# Binder positions against a Patescibacteria methyltransferase-domain protein

Target, methyltransferase domain-containing protein from a Patescibacteria bacterium: MNTFSDPQNIVEQGDFFPGQEVADFGVGSGAYTMAIARKIAGDPKSRVFAIDVQRDLLDRVASEAENEHLDSVNVVWGDLETQGGSRLKDASVSAVVIANTLFQLEDKKAVLKEAWRVLRSDGRLIIVDWSESFGNIGPKEDHVVTEATAKTLTEETGFIFDRNLKAGEHHYGFMSRKN

Starting design, a 63-residue minibinder: MSELLENLSQEQLNIFYEFRQMVRYGGYDKEEAKEILKFLAKELGLPEEFVKILDEMIDEIFR

Folding the sequences together gives this model.
Amino acid sequence: MNTFSDPQNIVEQGDFFPGQEVADFGVGSGAYTMAIARKIAGDPKSRVFAIDVQRDLLDRVASEAENEHLDSVNVVWGDLETQGGSRLKDASVSAVVIANTLFQLEDKKAVLKEAWRVLRSDGRLIIVDWSESFGNIGPKEDHVVTEATAKTLTEETGFIFDRNLKAGEHHYGFMSRKN
Amino acid sequence: MSELLENLSQEQLNIFYEFRQMVRYGGYDKEEAKEILKFLAKELGLPEEFVKILDEMIDEIFR
């Protein structure tokens, strides 16, 4: 039943705990932002930076976070395909999540370089995306960023593969590390 | 469009926004997006009123 991946399942596998600072690159419905924020709740240092160019997506997730009293959620209007476009400082977060977003972007290398820039030296990157078109759901075949392509792009950016994550039907997920 | 969304559940809003991103960036034309909507509606058992909202969203994207 989870046609659009399973944010809670990914977050449970992602080494999230209170006190972390996390960036969610590309917000979508806000489901990953909210799942991360719940998992890291309970420490005043906790932060989730939800970054997107679409203001209505940011407004919705900000409202949902306010309604749940998830004070750690901070929305950022930014262009991830521009150097520095996340508006985050170098080496400022312990994790970056890019979920169901790579297929939407033209310059996938730019987004991965931005993830590299904002991650601390021991930080991790989590990628989740569609594994195939599936004919009727998911991106058209030529818009799918395959698992192999995503792993190659992250490796070319300098990330070191850590492990696969179970992402549910029609999706792949994996974790890589900055060092 | 925002008035149409006011009565949707959080689950329906999640579907709406995820499907919108698929329609915008997934490489499909308008007719293809509407065929995907038919499949999605059947697969998830979506209420007719919600399907109409998704259909209008497709029309708006391809205007």

Every structure and every effect on binding described here is a computed estimate, and none has been tested in the laboratory.

## The Arg60 edge and the Lys140 loop

The first candidate carries N14D, E32K and E43H. In the starting design, the first parent, Asn14 on helix 2 rests on target Ser29 and hydrogen-bonds to target Arg60. Glu32, on helix 3, forms a salt bridge with target Lys140, while Glu43, farther along that helix, has no steady contact. The result is a plain predicted loss, so the parent stays. Asp14 gains a salt bridge with Arg60 but sits near the target's Glu64, also negative. Lys32 and His43 make no steady contact. Lys32 probably hurts, since it puts a positive charge where Glu32 had paired with Lys140.

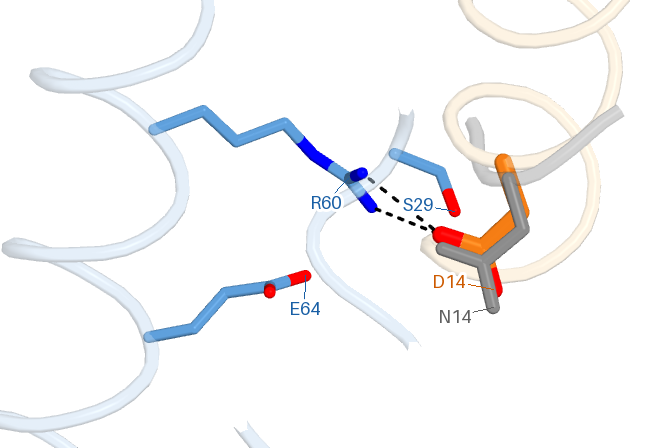
Close-up of N14D, with the old side chain gray, the new one orange, and target Ser29, Arg60 and Glu64 blue. Dashes in these pictures mark polar contacts in a single prediction; a bond that most other predictions lack is treated as absent in the text.

The next candidate combines N14S, M22N and Y28I. Met22, on helix 2, lies against target Phe103, Trp130, Gly138 and Pro139. Tyr28, in the loop between helices 2 and 3, contacts Pro139 and Lys140 and hydrogen-bonds to the backbone of Gly138, Pro139 and Lys140. The predicted loss is large, and none of the three is kept. Ser14 bonds to Ser29 instead of Arg60, Asn22 keeps only a hydrogen bond to the backbone of Ile137, and Ile28 touches only Lys140. A likely reason is that polar Asn22 suits a mostly nonpolar surface poorly, while Ile28 cannot replace the tyrosine's hydrogen bonds.

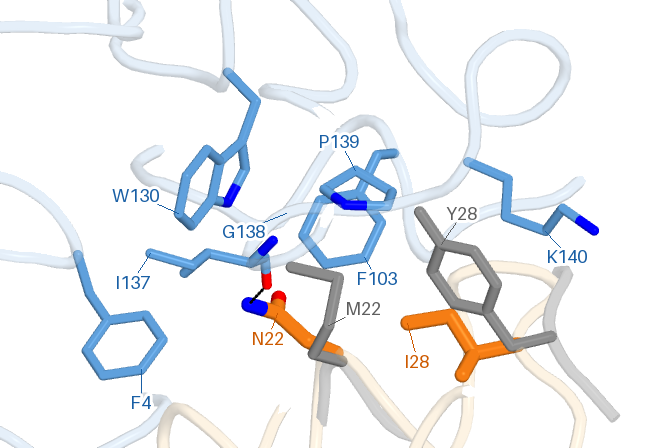
Close-up of M22N and Y28I near target Phe4, Phe103, Trp130, Ile137, Gly138, Pro139 and Lys140.

## Helix 2 beside Phe103 and Trp130

E18K, M22F and F39M come next. Glu18 on helix 2 touches target Phe4 and Ser29 and hydrogen-bonds to Ser29, side chain and backbone. Met22 has the contacts described above, and Phe39 on helix 3 leans on target Ile137. Binding is predicted to weaken greatly, and the parent is unchanged. The model does not place the new side chains reliably, so contacts cannot explain the loss.

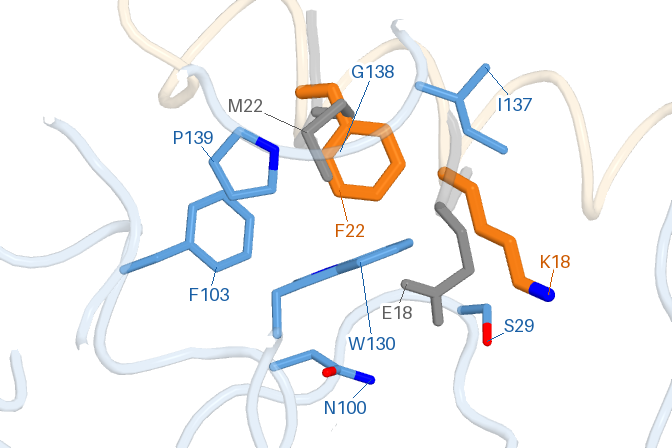
Close-up of M22F and E18K near target Ser29, Asn100, Phe103, Trp130, Ile137, Gly138 and Pro139.

Another candidate has Q10N, Y28R and F39R. Gln10, on helix 2, hydrogen-bonds to target Arg60; Tyr28 and Phe39 are as before. No clear change is predicted, and the parent stands. Asn10 bonds to both Arg60 and Glu64. Arg28 still reaches the backbone of Gly138 and Pro139 and adds a bond to Ser133, while Arg39 still touches Ile137. Met22, though unedited, loses Phe103 and Trp130, which may offset the added polar contacts.

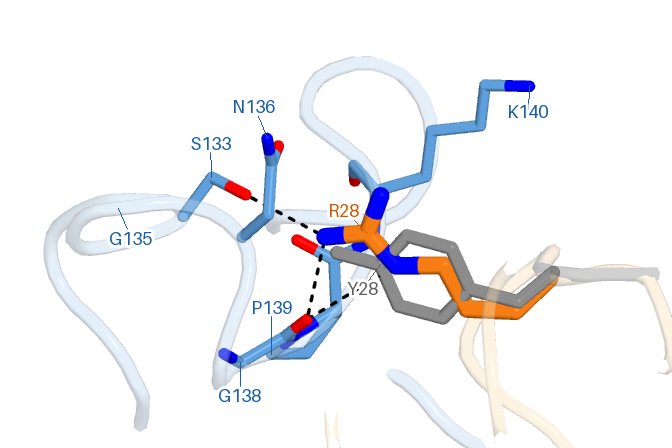
Close-up of Y28R near target Ser133, Gly135, Asn136, Gly138, Pro139 and Lys140.

The substitutions M22I and F39N are then tried together, replacing Met22 in its nonpolar surroundings and Phe39 beside Ile137. This pair brings a predicted gain, so Ile22 and Asn39 enter the parent. Ile22 keeps all four of the methionine's contacts. Asn39 still touches Ile137 and adds a hydrogen bond to the backbone of target Gly135. That bond may help, but the two substitutions are not separated.

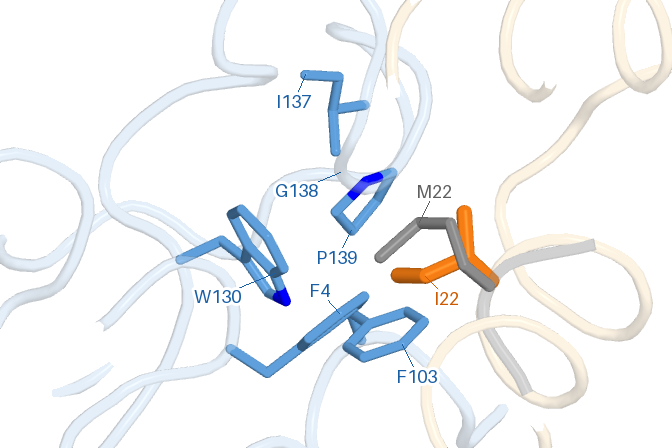
Close-up of M22I near target Phe4, Phe103, Trp130, Ile137, Gly138 and Pro139.

## Helix 3 and the loop before it

E43Y and L44E sit near the end of helix 3. In the new parent, Glu43 touches target Phe134 and Ile137, and Leu44 touches target Met1. The prediction shows no clear change, and neither is adopted. Tyr43 keeps both contacts; Glu44 keeps Met1 and adds a hydrogen bond to target Thr3. The similar contacts agree with the flat result.

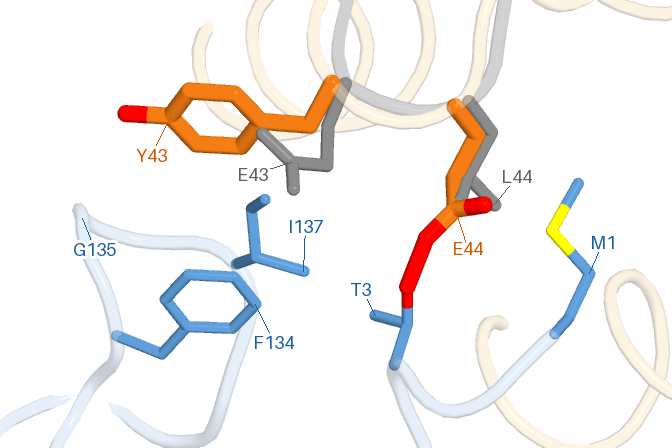
Close-up of E43Y and L44E near target Met1, Thr3, Phe134, Gly135 and Ile137.

L13Q, R20Y and I36Y span both helices. Leu13 rests on target Arg60; Arg20 hydrogen-bonds to target Gln54 and forms a salt bridge with target Asp56; Ile36 touches target Asn136. A large predicted loss follows, and the parent stays. Gln13 bonds to Arg60, and Tyr36 gains contact with Ile137 and a bond to its backbone. Tyr20, however, is left with only a marginal contact to Gln54. Losing the charge pair with Asp56 is the likeliest cost.

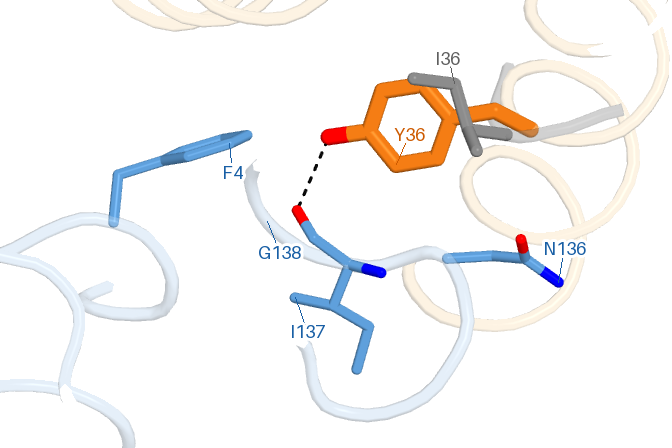
Close-up of I36Y near target Phe4, Asn136, Ile137 and Gly138.

Q10N returns, now with Y28H. Gln10 still bonds to Arg60, and Tyr28 in this parent also hydrogen-bonds to target Ser133. Predicted binding is about level with the parent, which remains. Asn10 again reaches Arg60 and Glu64. His28 loses Ser133 and the bond to the backbone of Pro139 but keeps those to Gly138 and Lys140. Histidine, both aromatic and polar, may preserve enough of the tyrosine's role.

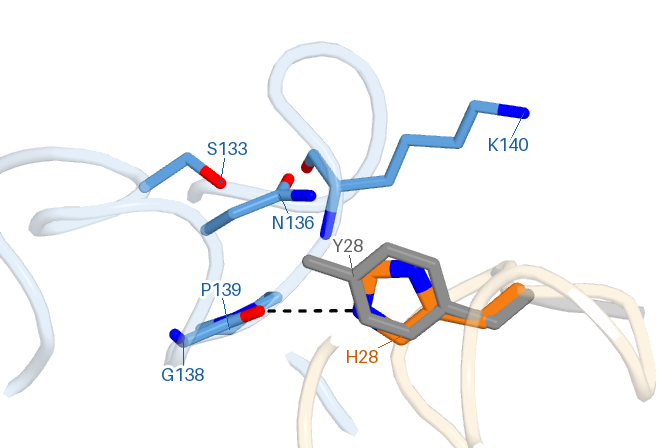
Close-up of Y28H near target Ser133, Asn136, Gly138, Pro139 and Lys140.

F19L, Y28I and E32Y alter helix 2, the loop and helix 3. Phe19 makes slight contact with target Phe4, Tyr28 holds the Gly138 to Lys140 stretch, and Glu32 pairs with Lys140. Here the model predicts a loss, and all three are dropped. Leu19 is much like Phe19, and Ile28 touches only Lys140. Tyr32 bonds to the backbone of Gly135 but gives up the salt bridge. Missing polar contacts at 28 and 32 probably outweigh that new bond.

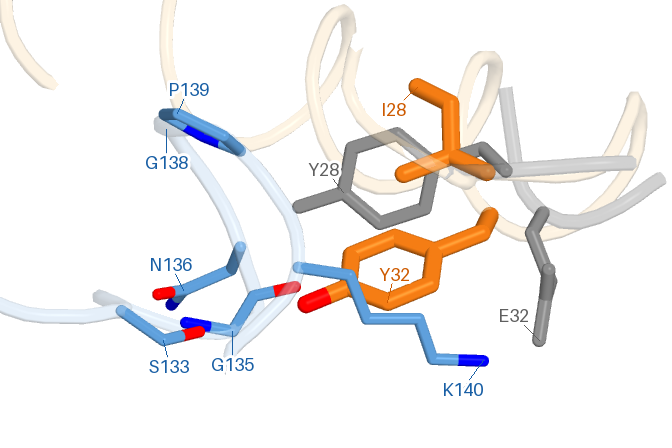
Close-up of Y28I and E32Y near target Ser133, Gly135, Asn136, Gly138, Pro139 and Lys140.

Y25H, I36M and E43A are the next set. Tyr25 on helix 2 lies on target Gln104, Ile36 touches Asn136, and Glu43 touches Phe134 and Ile137. The set gives a predicted loss and is not carried forward. His25 stays on Gln104 and Met36 adds Ile137, but Ala43 retains only a slight contact with Ile137. The small alanine probably gives up useful surface, though the other two changes may contribute.

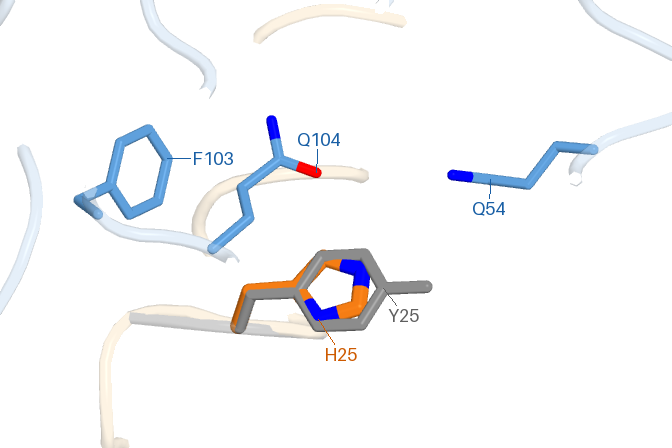
Close-up of Y25H near target Gln54, Phe103 and Gln104.

## Position 14 and its neighbors

N14K and Y17N both fall on helix 2. Asn14 bonds to Arg60, and Tyr17 covers target Ser29, Leu57 and Arg60. The predicted loss is large; the parent holds. Lys14 pairs with Glu64 instead of bonding to Arg60, and Asn17 no longer reaches Arg60. A positive charge beside Arg60 and a smaller residue at 17 are both plausible causes.

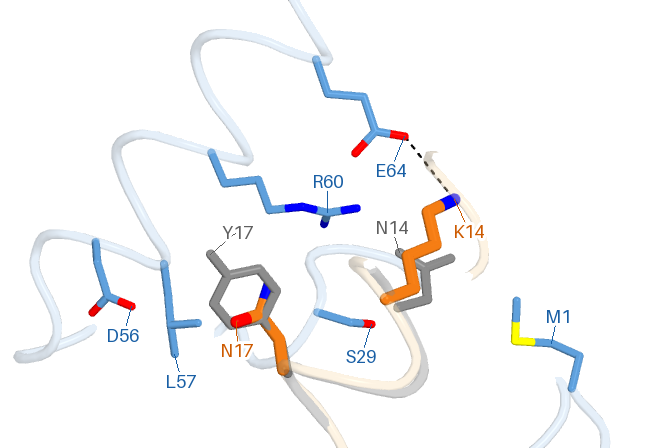
Close-up of Y17N and N14K near target Met1, Ser29, Asp56, Leu57, Arg60 and Glu64.

N14D comes back with Y25F and N39A. Asn14 and Tyr25 have their usual contacts, and Asn39 holds the backbone of Gly135 and touches Ile137. No clear change is predicted, so the parent is kept. Asp14 forms its salt bridge with Arg60, again near Glu64, and Phe25 still covers Gln104. Ala39 loses the bond to Gly135. The new charge pair may compensate for that loss.

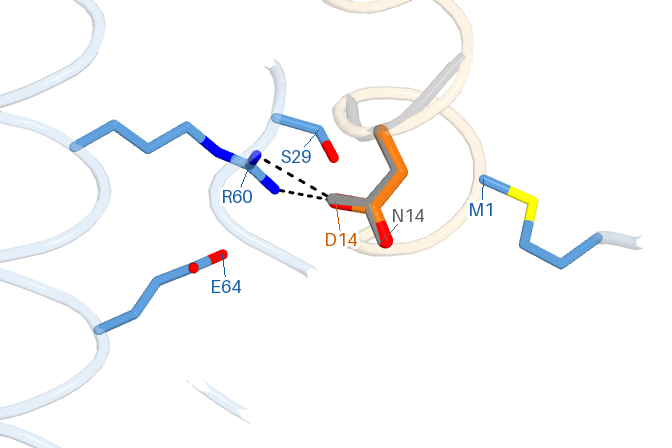
Close-up of N14D near target Met1, Ser29, Arg60 and Glu64.

N14D is next joined by I36G and E43Y. Asn14 bonds to Arg60, Ile36 touches Asn136, and Glu43 touches Phe134 and Ile137. Together they give a predicted gain, and Asp14, Gly36 and Tyr43 join the parent. Asp14 again pairs with Arg60, and Tyr43 stays on Phe134. Gly36 makes only slight contact, yet Ile22 newly touches Ile137, and Tyr28 newly touches Asn136 and Gly138. Less bulk at 36 may allow this, but no single substitution can be credited.

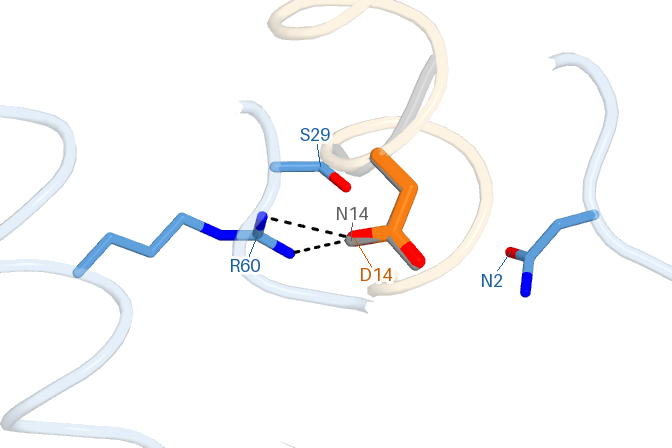
Close-up of N14D near target Asn2, Ser29 and Arg60.

## The Gly138 to Lys140 stretch and its surroundings

I22F, Y28K and N39Y change three residues around target Ile137. Ile22 touches Phe103, Trp130, Ile137, Gly138 and Pro139; Tyr28 spans Ser133 to Lys140; Asn39 bonds to the backbone of Gly135. Predicted binding drops sharply, and the parent stays. Phe22 loses Pro139, Lys28 loses Ser133 and Pro139, and Tyr39 loses the Gly135 bond. The bulky ring at 22 may fit poorly, although all three changes could matter.

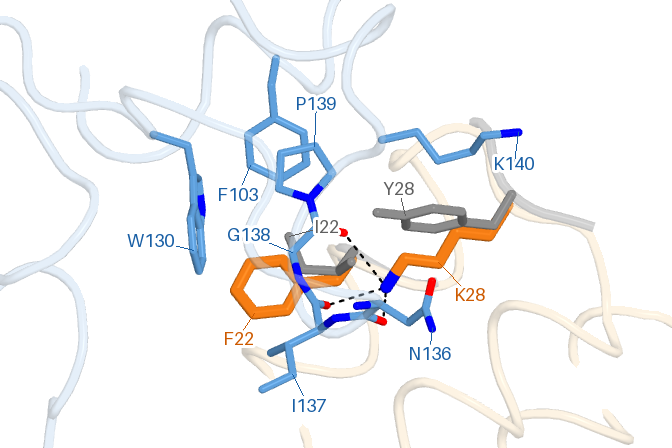
Close-up of Y28K and I22F near target Phe103, Trp130, Asn136, Ile137, Gly138, Pro139 and Lys140.

Y25F and G36V form a pair on helices 2 and 3. Tyr25 lies on Gln104, while Gly36 only grazes Gly135, Asn136 and Ile137. The outcome is a predicted loss, with neither kept. Phe25 still covers Gln104. Val36 gains firmer contact with Asn136 and Ile137, but Ile22 loses Ile137 and Tyr28 loses Asn136 and Gly138. The added bulk at 36 may displace these neighbors.

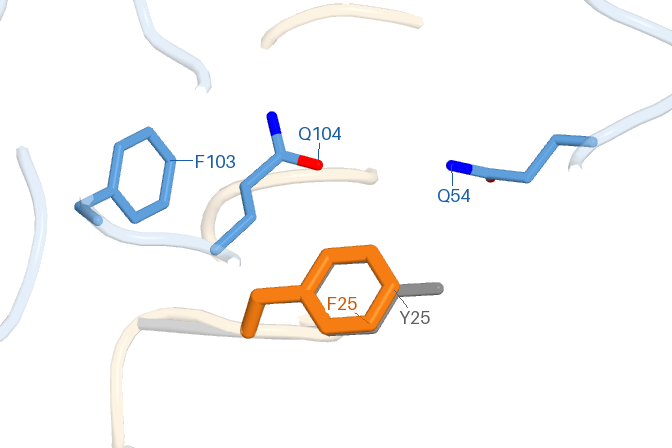
Close-up of Y25F near target Gln54, Phe103 and Gln104.

R20E, I22M and Y43H follow. Arg20 pairs with Asp56 and bonds to Gln54, Ile22 fills its nonpolar site, and Tyr43 rests on Phe134. Binding is predicted to be weaker, and the parent is retained. Glu20 has no steady contact, Met22 loses only Ile137, and His43 touches Phe4 as well as Phe134. The likeliest cause is the negative charge facing Asp56.

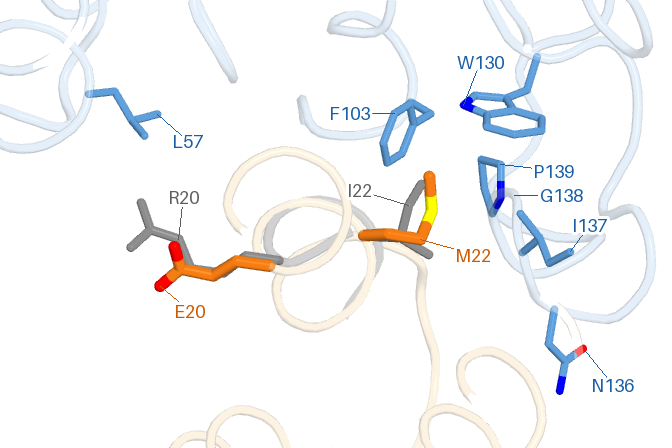
Close-up of I22M and R20E near target Leu57, Phe103, Trp130, Asn136, Ile137, Gly138 and Pro139.

Q10N is added to Y25F and G36V. Gln10 bonds to Arg60; Tyr25 and Gly36 are as before. Again there is a predicted loss, and the parent does not change. Asn10 bonds to Arg60 through its backbone alone, and Phe25 remains on Gln104. Val36 comes with the same lost contacts at Ile22 and Tyr28, which again suggests that bulk at 36 is costly.

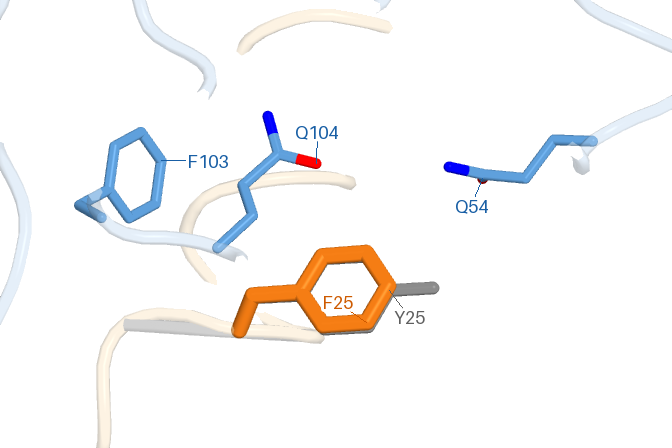
Close-up of Y25F near target Gln54, Phe103 and Gln104.

Y28H is paired with L40I. Tyr28 bonds to Ser133 and the backbone of Gly138, Pro139 and Lys140, and Leu40 on helix 3 touches Phe4 and Ile137. No clear change is predicted, and neither is adopted. His28 keeps the backbone bonds to Gly138 and Lys140, and Ile40 keeps both contacts. Similar shape and polarity probably explain the tie.

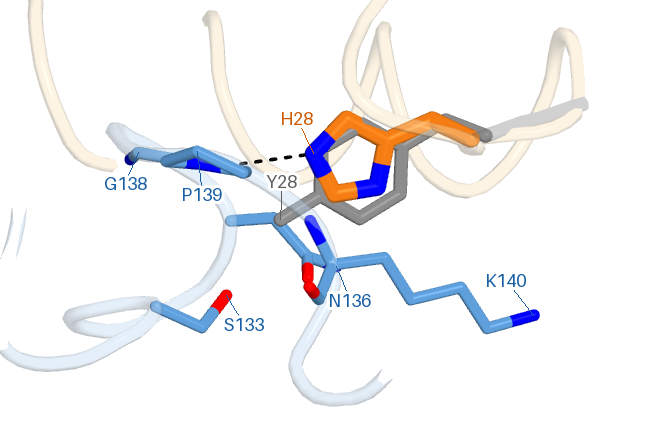
Close-up of Y28H near target Ser133, Asn136, Gly138, Pro139 and Lys140.

The parent is now the best design overall, carrying N14D, M22I, I36G, F39N and E43Y, a large predicted gain over the starting design: MSELLENLSQEQLDIFYEFRQIVRYGGYDKEEAKEGLKNLAKYLGLPEEFVKILDEMIDEIFR

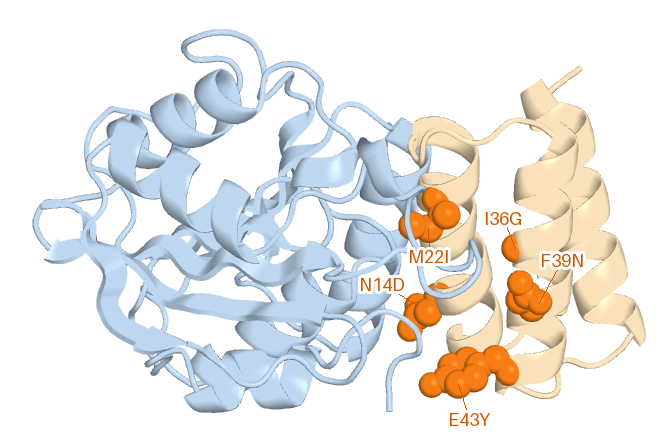
The whole final complex, with the target pale blue, the binder pale orange, and the side chains that differ from the start as orange spheres.

## What this target wants from a binder

The predictions favor a compact aliphatic residue at 22, against Phe103, Trp130 and Pro139. Isoleucine is in both gains' parents or edits, while asparagine and phenylalanine appear only in large losses. At 28, they favor tyrosine, with histidine or arginine tolerated; isoleucine and lysine appear only in losing sets.

Charge matters around the edges. Arg20 suits Asp56, and Glu32 suits Lys140; every set replacing either one loses. Near Arg60, Asp14 is a reasonable choice, though its outcome varies with its partners, and lysine there looks risky. Glu18 and Tyr17 also seem worth keeping, though each was changed only once, in company.

On helix 3, asparagine at 39 can hold the backbone of Gly135, and tyrosine at 43 can cover Phe134. Glycine at 36 looks better than valine, perhaps because it leaves room for Ile22 and Tyr28. Since most substitutions were tested in groups, these preferences remain tentative. The mistakes to avoid are polar or oversized residues at 22, a purely aliphatic residue at 28, and charges that oppose Asp56 or Lys140.